Designing an antibody Fv against an E. coli dehydrogenase protein

The target is a D-isomer specific 2-hydroxyacid dehydrogenase NAD-binding domain-containing protein from Escherichia coli, possibly just one domain of it.

Target sequence: MVHKALNANSISVAEMTILMMLSSSRKYVEIESQARNGKDIRLVGYELYQKNLGLIGLGAIGQHVAHIAHSMGMTITAHDPHIDKSKVPSYIELKSPDEIYQYSDVISLHLPLLDSTRNIINDSVFEKMKSSAILINTARGGLVDEKSLYTALSNQKIAFASEDIELRERSKELTELKNYSITPHAASFTDEADHNTMQISIKNVLQELEKE

The site consists mostly of loops, including L113 to N119, R140 and H185, with R168 and E169 on a helix. It mixes charged side chains with a small hydrophobic patch at L113 and L114.

Starting Fv: VH: EVQLQQSGPELVQPGASVKISCKTSGYTFTDSLSHWVKQSHGKSLEWIGGIDNLYGVTSYKQSFKDKATLTVDKSSSTAYMELNSLTSEDSAVYYCATDGHAYWGQGTLVTVSA VL: DILLTQSPAILSVSPGERVSFSCRASQSVDKRLHWFQQRINGSPRLLIEYATKLASGIPSRFSGSGSGTDFTLTINSVESEDIADYYCQQAYDDVLTFGSGTKLEIK

Predicted starting complex, target first:
Amino acid sequence: MVHKALNANSISVAEMTILMMLSSSRKYVEIESQARNGKDIRLVGYELYQKNLGLIGLGAIGQHVAHIAHSMGMTITAHDPHIDKSKVPSYIELKSPDEIYQYSDVISLHLPLLDSTRNIINDSVFEKMKSSAILINTARGGLVDEKSLYTALSNQKIAFASEDIELRERSKELTELKNYSITPHAASFTDEADHNTMQISIKNVLQELEKE
Amino acid sequence: EVQLQQSGPELVQPGASVKISCKTSGYTFTDSLSHWVKQSHGKSLEWIGGIDNLYGVTSYKQSFKDKATLTVDKSSSTAYMELNSLTSEDSAVYYCATDGHAYWGQGTLVTVSA
Amino acid sequence: DILLTQSPAILSVSPGERVSFSCRASQSVDKRLHWFQQRINGSPRLLIEYATKLASGIPSRFSGSGSGTDFTLTINSVESEDIADYYCQQAYDDVLTFGSGTKLEIK
Repeated sequence: MVHKALNANSISVAEMTILMMLSSSRKYVEIESQARNGKDIRLVGYELYQKNLGLIGLGAIGQHVAHIAHSMGMTITAHDPHIDKSKVPSYIELKSPDEIYQYSDVISLHLPLLDSTRNIINDSVFEKMKSSAILINTARGGLVDEKSLYTALSNQKIAFASEDIELRERSKELTELKNYSITPHAASFTDEADHNTMQISIKNVLQELEKE
Repeated sequence: EVQLQQSGPELVQPGASVKISCKTSGYTFTDSLSHWVKQSHGKSLEWIGGIDNLYGVTSYKQSFKDKATLTVDKSSSTAYMELNSLTSEDSAVYYCATDGHAYWGQGTLVTVSA
Repeated sequence: DILLTQSPAILSVSPGERVSFSCRASQSVDKRLHWFQQRINGSPRLLIEYATKLASGIPSRFSGSGSGTDFTLTINSVESEDIADYYCQQAYDDVLTFGSGTKLEIK
């Protein structure tokens, strides 16, 4: 029996999350695309230094993101109702979801998809967010109500959103917005994630064989 | 035309196991969850648990953690629930449903004979 | 687990009457409460999602209201095809729960 490789890709996904945060704040994709077309376009972006990162979910990926973002000089807040508070690093301040929506410059989702989390990011959440906020989703497309997201981005209720999900989960109209970026569920596609998954699977198989 | 087609009725003896299938079509299976619900005769609906069809992550009502096992086969777009150590209290209709319980299967009657 | 209390257990009304079903949660579930209909020998059918949103294909005589702990399903003019059991369900907690149901009977 091959066990699922727990945490095998958490660093890869965390690094992708940081990349998506920086790409969104610096408008990297648009600038690079325009340069490839010979256009000398400079778009004004934002530093993440001293900005507030709000994490919804504080599992392995969320904690790695928190560590890196803290090292970049960000203030870290998080919400996870299932976390053991005694094991949370002191630089992470635990907050309610509404506090995170209201005060964060960047919000990053690290939740499983459940009926309780389906469409948890919806119209009422976008109304609470800063107009300068950036939404990052490396988890599942079902966490964000697509109609609400399209409306929020089109009306500039938030500044930017970036998602790493299956392309078919989003409409062409959304993916064509200039303040939206999507990658095709690619966050775990690294050499290291492949090697870690294989090593964990081999270890689990060896443990099963040692049981007789 | 979302469809959830469950396997047929089961008549089983106490102590046996049964595995109910839920074959789906009309939507992208891996974008959704699969839920399982029990309904004893003349009684309310009781949520058993759910599974993320992409990652296989499960959640269970506490009373079903040792009774039910949820799995999926992504290649056939089919969800499964296995019930073990059956007793007469397990006699019921069992439903599968999509995320949000927007679409339901036709139900599978399980009868545990004395 | 979040307890959902439905009342009354049975509603008996004449065709064309307005009827209301009550669901009370043991704690706030915000708007993450859904309503289902189950006709005799049928599978449950989603009527209302997120307390107030009419599901696809459901007649406009059905409506939902409420937030927090108190929720109401209303049929503004009952028809004979509405004979069924009606259930509320919360999707606020990771462990989902259903109410005990209310049976609608037509006189």

Binder residues carry H: for the heavy chain or L: for the light chain, while target residues have no prefix. Numbering runs sequentially along each chain. Every structure and binding change here is a computational prediction, not an observation. Each variant is compared with the parent sequence, the best design up to that point.

1. H:G56->D with L:A91->S, applied to the starting Fv, yields a looser predicted binder. H:G56 in CDR-H2 has no steady target contact, while L:A91 in CDR-L3 packs against D115. The variant cannot be placed reliably on the target. Serine may disturb that packing, or aspartate may restrict a flexible loop, but the two effects cannot be separated. The parent sequence stays.

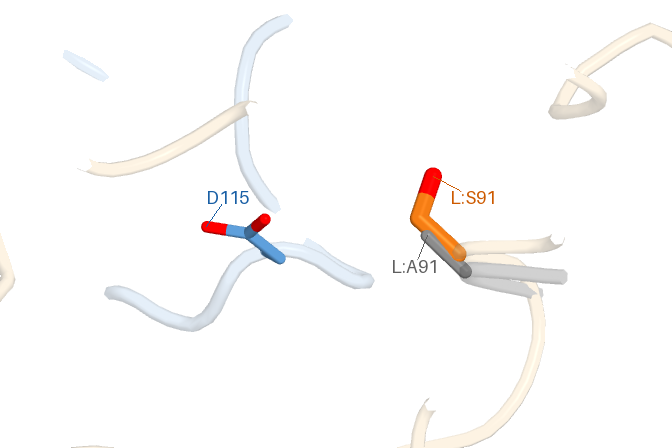
L:A91->S near D115, with the old side chain gray, the new one orange and the target's residues blue. Throughout, dashed lines are the polar contacts of just the one model drawn; the text goes by what most predictions agree on, which may be fewer bonds.

2. Once H:D31->Q and H:H101->K are made, the binder is predicted to grip far more loosely. In the parent sequence, H:D31 of CDR-H1 forms a salt bridge with R168 but also lies against the like-charged E169, and H:H101 of CDR-H3 hydrogen bonds to D115. No dependable binding geometry emerges. Glutamine drops the charge and lysine replaces a compact ring with a long chain, so either could contribute. Neither is kept.

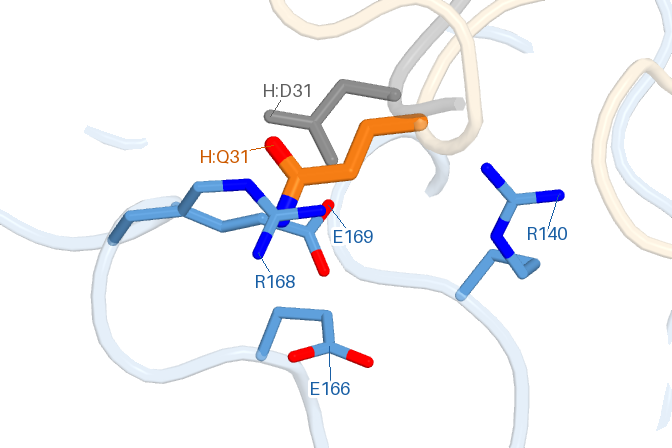
H:D31->Q, laid onto the earlier design's pose, with R140, E166, R168 and E169.

3. One would expect the variant with H:G100->D, L:R32->T, L:Y50->F and L:D94->T to bind about as tightly as the parent sequence. It docks differently, however. Originally the H:G100 backbone bonds to D115, L:R32 bonds to the backbone of D115, S116 and R118, L:Y50 grazes R118 and N119, and L:D94 bonds to H82 and S116. Now H:D100 brushes S86 and K87, L:T32 meets D84, L:F50 rests on H82 and D84, and L:T94 meets S90. A tie can thus conceal a different interface. The parent sequence stays.

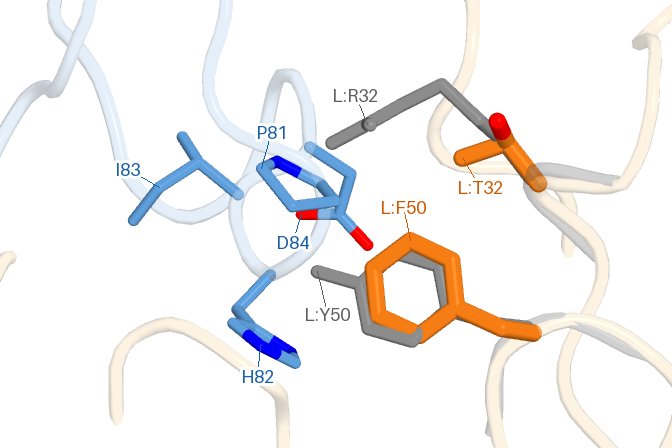
L:R32->T and L:Y50->F near P81, H82, I83 and D84, with the old binder laid onto the new pose.

4. H:D31->G versus the parent sequence: much weaker in the prediction. Glycine removes the salt bridge to R168 and the packing on E169, and the binder's placement becomes uncertain. In this background, those contacts apparently outweigh any relief from repulsion by E169. The change is dropped.

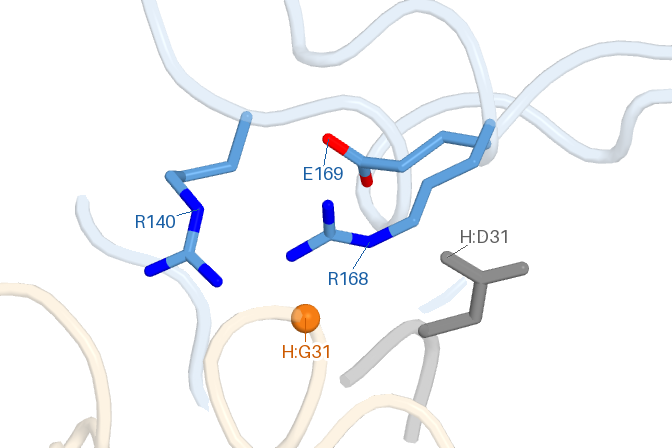
H:D31->G near R140, R168 and E169.

5. H:D99->G against the parent sequence, in predicted binding: a large advantage to the parent. H:D99 in CDR-H3 packs against R118 and supplies its only salt bridge from this binder. The glycine variant has no reliable docking, perhaps because R118 is left without a partner or because the short loop becomes more flexible. Aspartate stays.

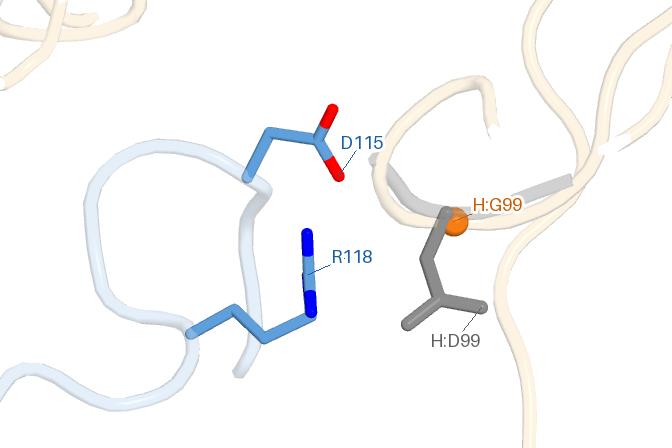
H:D99->G, laid onto the earlier design's pose, with D115 and R118.

6. When H:T28->D is applied, predicted binding weakens sharply. H:T28 in CDR-H1 packs against R168, so an acid might seem a natural partner, yet no convincing complex forms. One possible reason is that E166, E169 and H:D31 already make the neighbourhood acidic. The change is discarded.

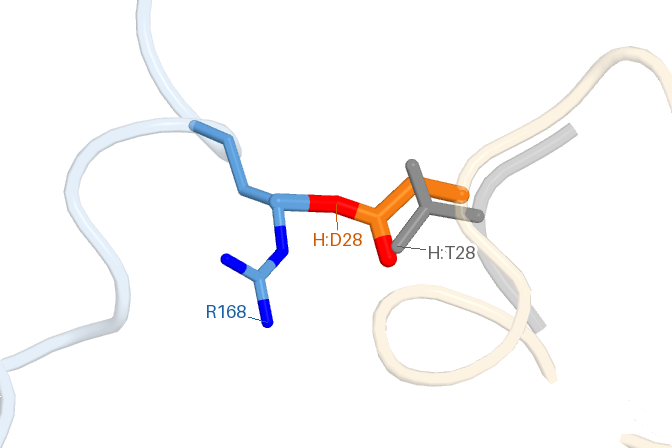
H:T28->D beside R168.

7. H:L54->Y, H:V57->E, H:D99->E and L:Y92->F, applied together, yield a tighter predicted binder. In CDR-H2, position H:54 trades leucine packing on R140 for tyrosine packing on H185, and H:57 goes from no steady contact to grazing P112. H:E99 preserves the salt bridge to R118, and L:F92 only brushes S116, as the tyrosine did. R118 also gains a salt bridge from framework residue L:E49 and a hydrogen bond from L:Y50. This fuller engagement may explain the gain, though no single change can claim it. All four enter the parent sequence.

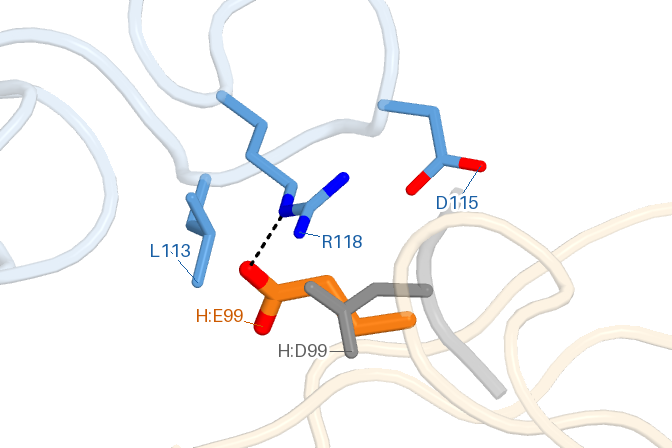
H:D99->E with L113, D115 and R118.

8. Once H:Y55->W, H:E99->R, L:Y50->W and L:A91->T are made, the modelled grip is far looser. In the parent sequence, H:Y55 packs on R140 and bonds to H185, H:E99 pairs with R118, L:Y50 bonds to R118 and N119, and L:A91 sits against D115. The variant finds no trustworthy position. Lost tyrosine hydroxyls, added bulk and a positive charge facing R118 are all plausible causes. None of the four is kept.

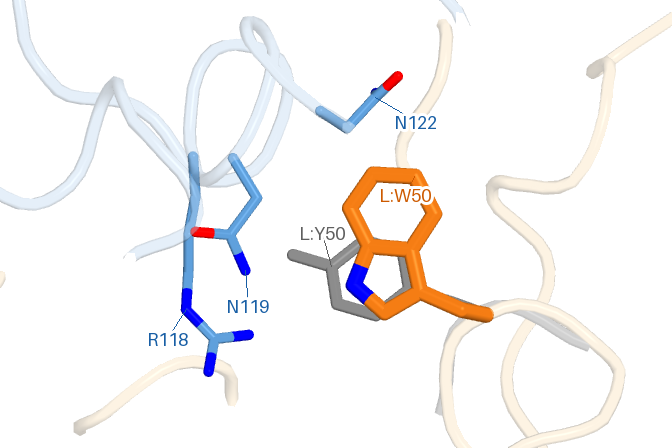
L:Y50->W, laid onto the earlier design's pose, with R118, N119 and N122.

9. One would expect the variant with H:E99->Q and L:R32->T to bind far more weakly than the parent sequence. H:Q99 still packs against R118 but loses the salt bridge. In CDR-L1, L:T32 has no steady contact, whereas arginine reaches the backbone of D115, S116 and R118. Threonine is probably too short to replace those bonds in this docking, although both losses may matter. The parent sequence stays.

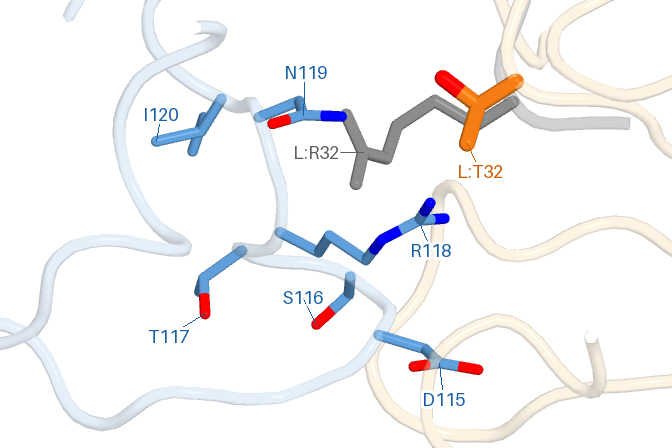
L:R32->T beside the target stretch from D115 to I120.

10. H:Y55->F with H:G100->P versus the parent sequence: predicted to be much weaker. Phenylalanine lacks the hydroxyl with which H:Y55 can bond to H185. Proline has no backbone NH and stiffens the loop where H:G100 bonds to D115. With the resulting complex uncertain, either could be responsible, and both are dropped.

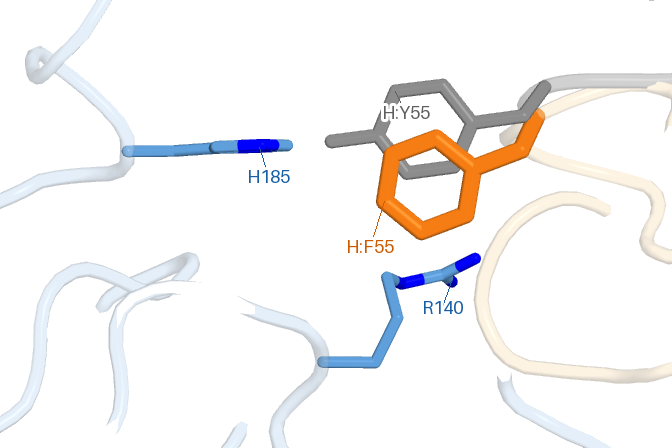
H:Y55->F, laid onto the earlier design's pose, with R140 and H185.

11. H:T28->S against the parent sequence, in predicted binding: advantage to the variant. Threonine only packs against R168, while serine hydrogen bonds to it, and H:T30 regains its bond to the same arginine. Removing a methyl group probably lets the hydroxyl orient better, without the charge that aspartate introduced. Serine joins the parent sequence.

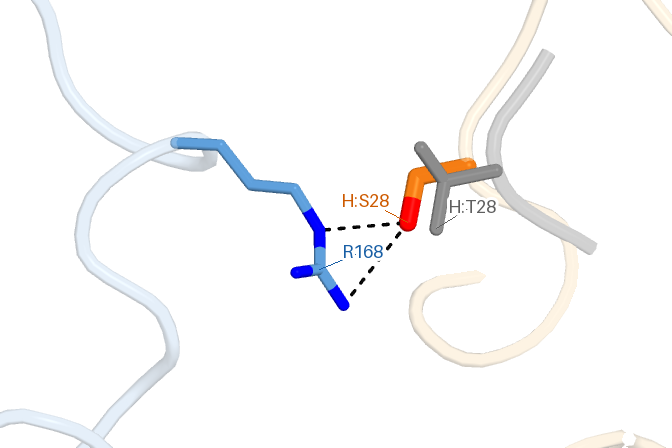
H:T28->S beside R168.

12. When H:D31->G and H:E99->S are applied, predicted binding strengthens. Both salt bridges, to R168 and R118 respectively, disappear: H:G31 merely skims L113, R140, E166 and E169, and H:S99 skims D115 and R118. However, the like-charge pairing with E169 is gone, and H:S28 and H:T30 gain hydrogen bonds to E166. Compare variants 4 and 5, where removing acids at these positions was costly. H:S28 and L:E49 now engage the two arginines, which may make those acids dispensable. Both changes are carried forward, with the credit unresolved.

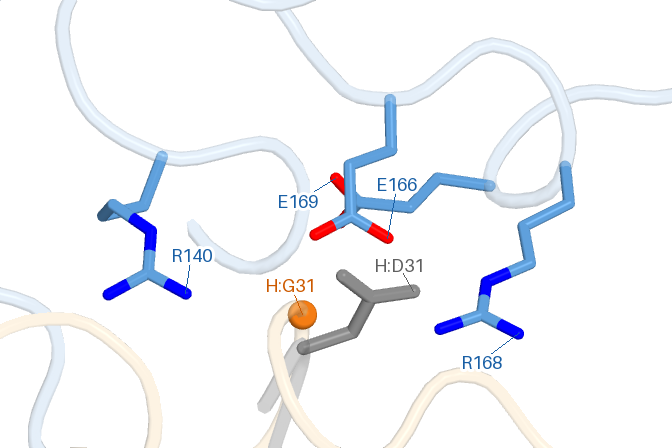
H:D31->G with R140, E166, R168 and E169.

13. H:L33->I, H:Y54->N, H:S59->T and H:S99->R, applied together, yield a far looser predicted binder. In the parent sequence, H:L33 covers L113, L114 and D115, H:Y54 packs on H185, H:S59 grazes L114, and H:S99 lies near D115 and R118. The variant has no well-defined docking. Altered branching, a lost ring or an arginine beside R118 could each interfere. All four are dropped.

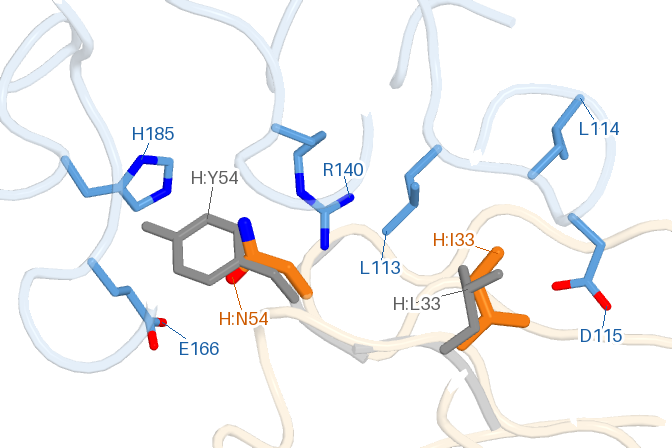
H:L33->I and H:Y54->N with L113, L114, D115, R140, E166 and H185.

14. Once H:Y55->I and L:R32->S are made, the binder is expected to hold the target far more loosely. H:Y55 packs on L6 and R140 and bonds to H185, and L:R32 bonds to the target loop's backbone, but neither replacement keeps a steady contact. L:Y50 also loses N119, and H:S28 loses its packing on R168, suggesting that the shorter side chains unsettle the wider interface. The parent sequence stays.

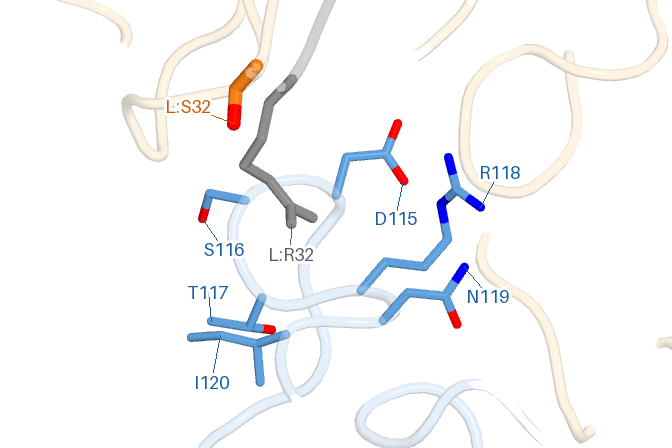
L:R32->S beside the target stretch from D115 to I120.

The best design is variant 12, which has a confidently modelled interface and is predicted to bind far better than the starting Fv. It carries H:T28->S, H:D31->G, H:L54->Y, H:V57->E, H:D99->S and L:Y92->F.

Final Fv: VH: EVQLQQSGPELVQPGASVKISCKTSGYSFTGSLSHWVKQSHGKSLEWIGGIDNYYGETSYKQSFKDKATLTVDKSSSTAYMELNSLTSEDSAVYYCATSGHAYWGQGTLVTVSA VL: DILLTQSPAILSVSPGERVSFSCRASQSVDKRLHWFQQRINGSPRLLIEYATKLASGIPSRFSGSGSGTDFTLTINSVESEDIADYYCQQAFDDVLTFGSGTKLEIK

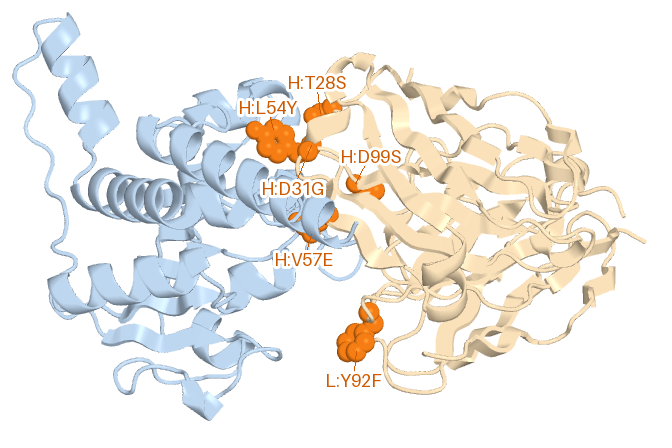
The whole final complex, with the target pale blue, the binder pale orange and side chains that differ from the start as orange spheres.

The predictions favor a binder that surrounds the L113 to N119 loop. Leucine at H:33 covers its hydrophobic patch, while histidines at H:35 and H:101 and the H:G100 backbone bond to D115, with L:A91 and L:L96 packed alongside. The long arginine at L:32 reaches the loop's backbone, L:D94 bonds to S116, and L:E49 and L:Y50 hold R118. Around this core, H:D52 pairs with R140, L:K53 pairs with D145, tyrosines at H:54 and H:55 meet H185, and small hydroxyl side chains at H:28 and H:30 bond to E166 and R168.

The predictions disfavor aspartate at H:28 and, on evidence from combined changes only, arginine at H:99, replacing H:Y55, and shortening L:R32 at this site. Small neutral residues at H:31 and H:99 are favored only as a pair in the later background, where R168 and R118 have other partners.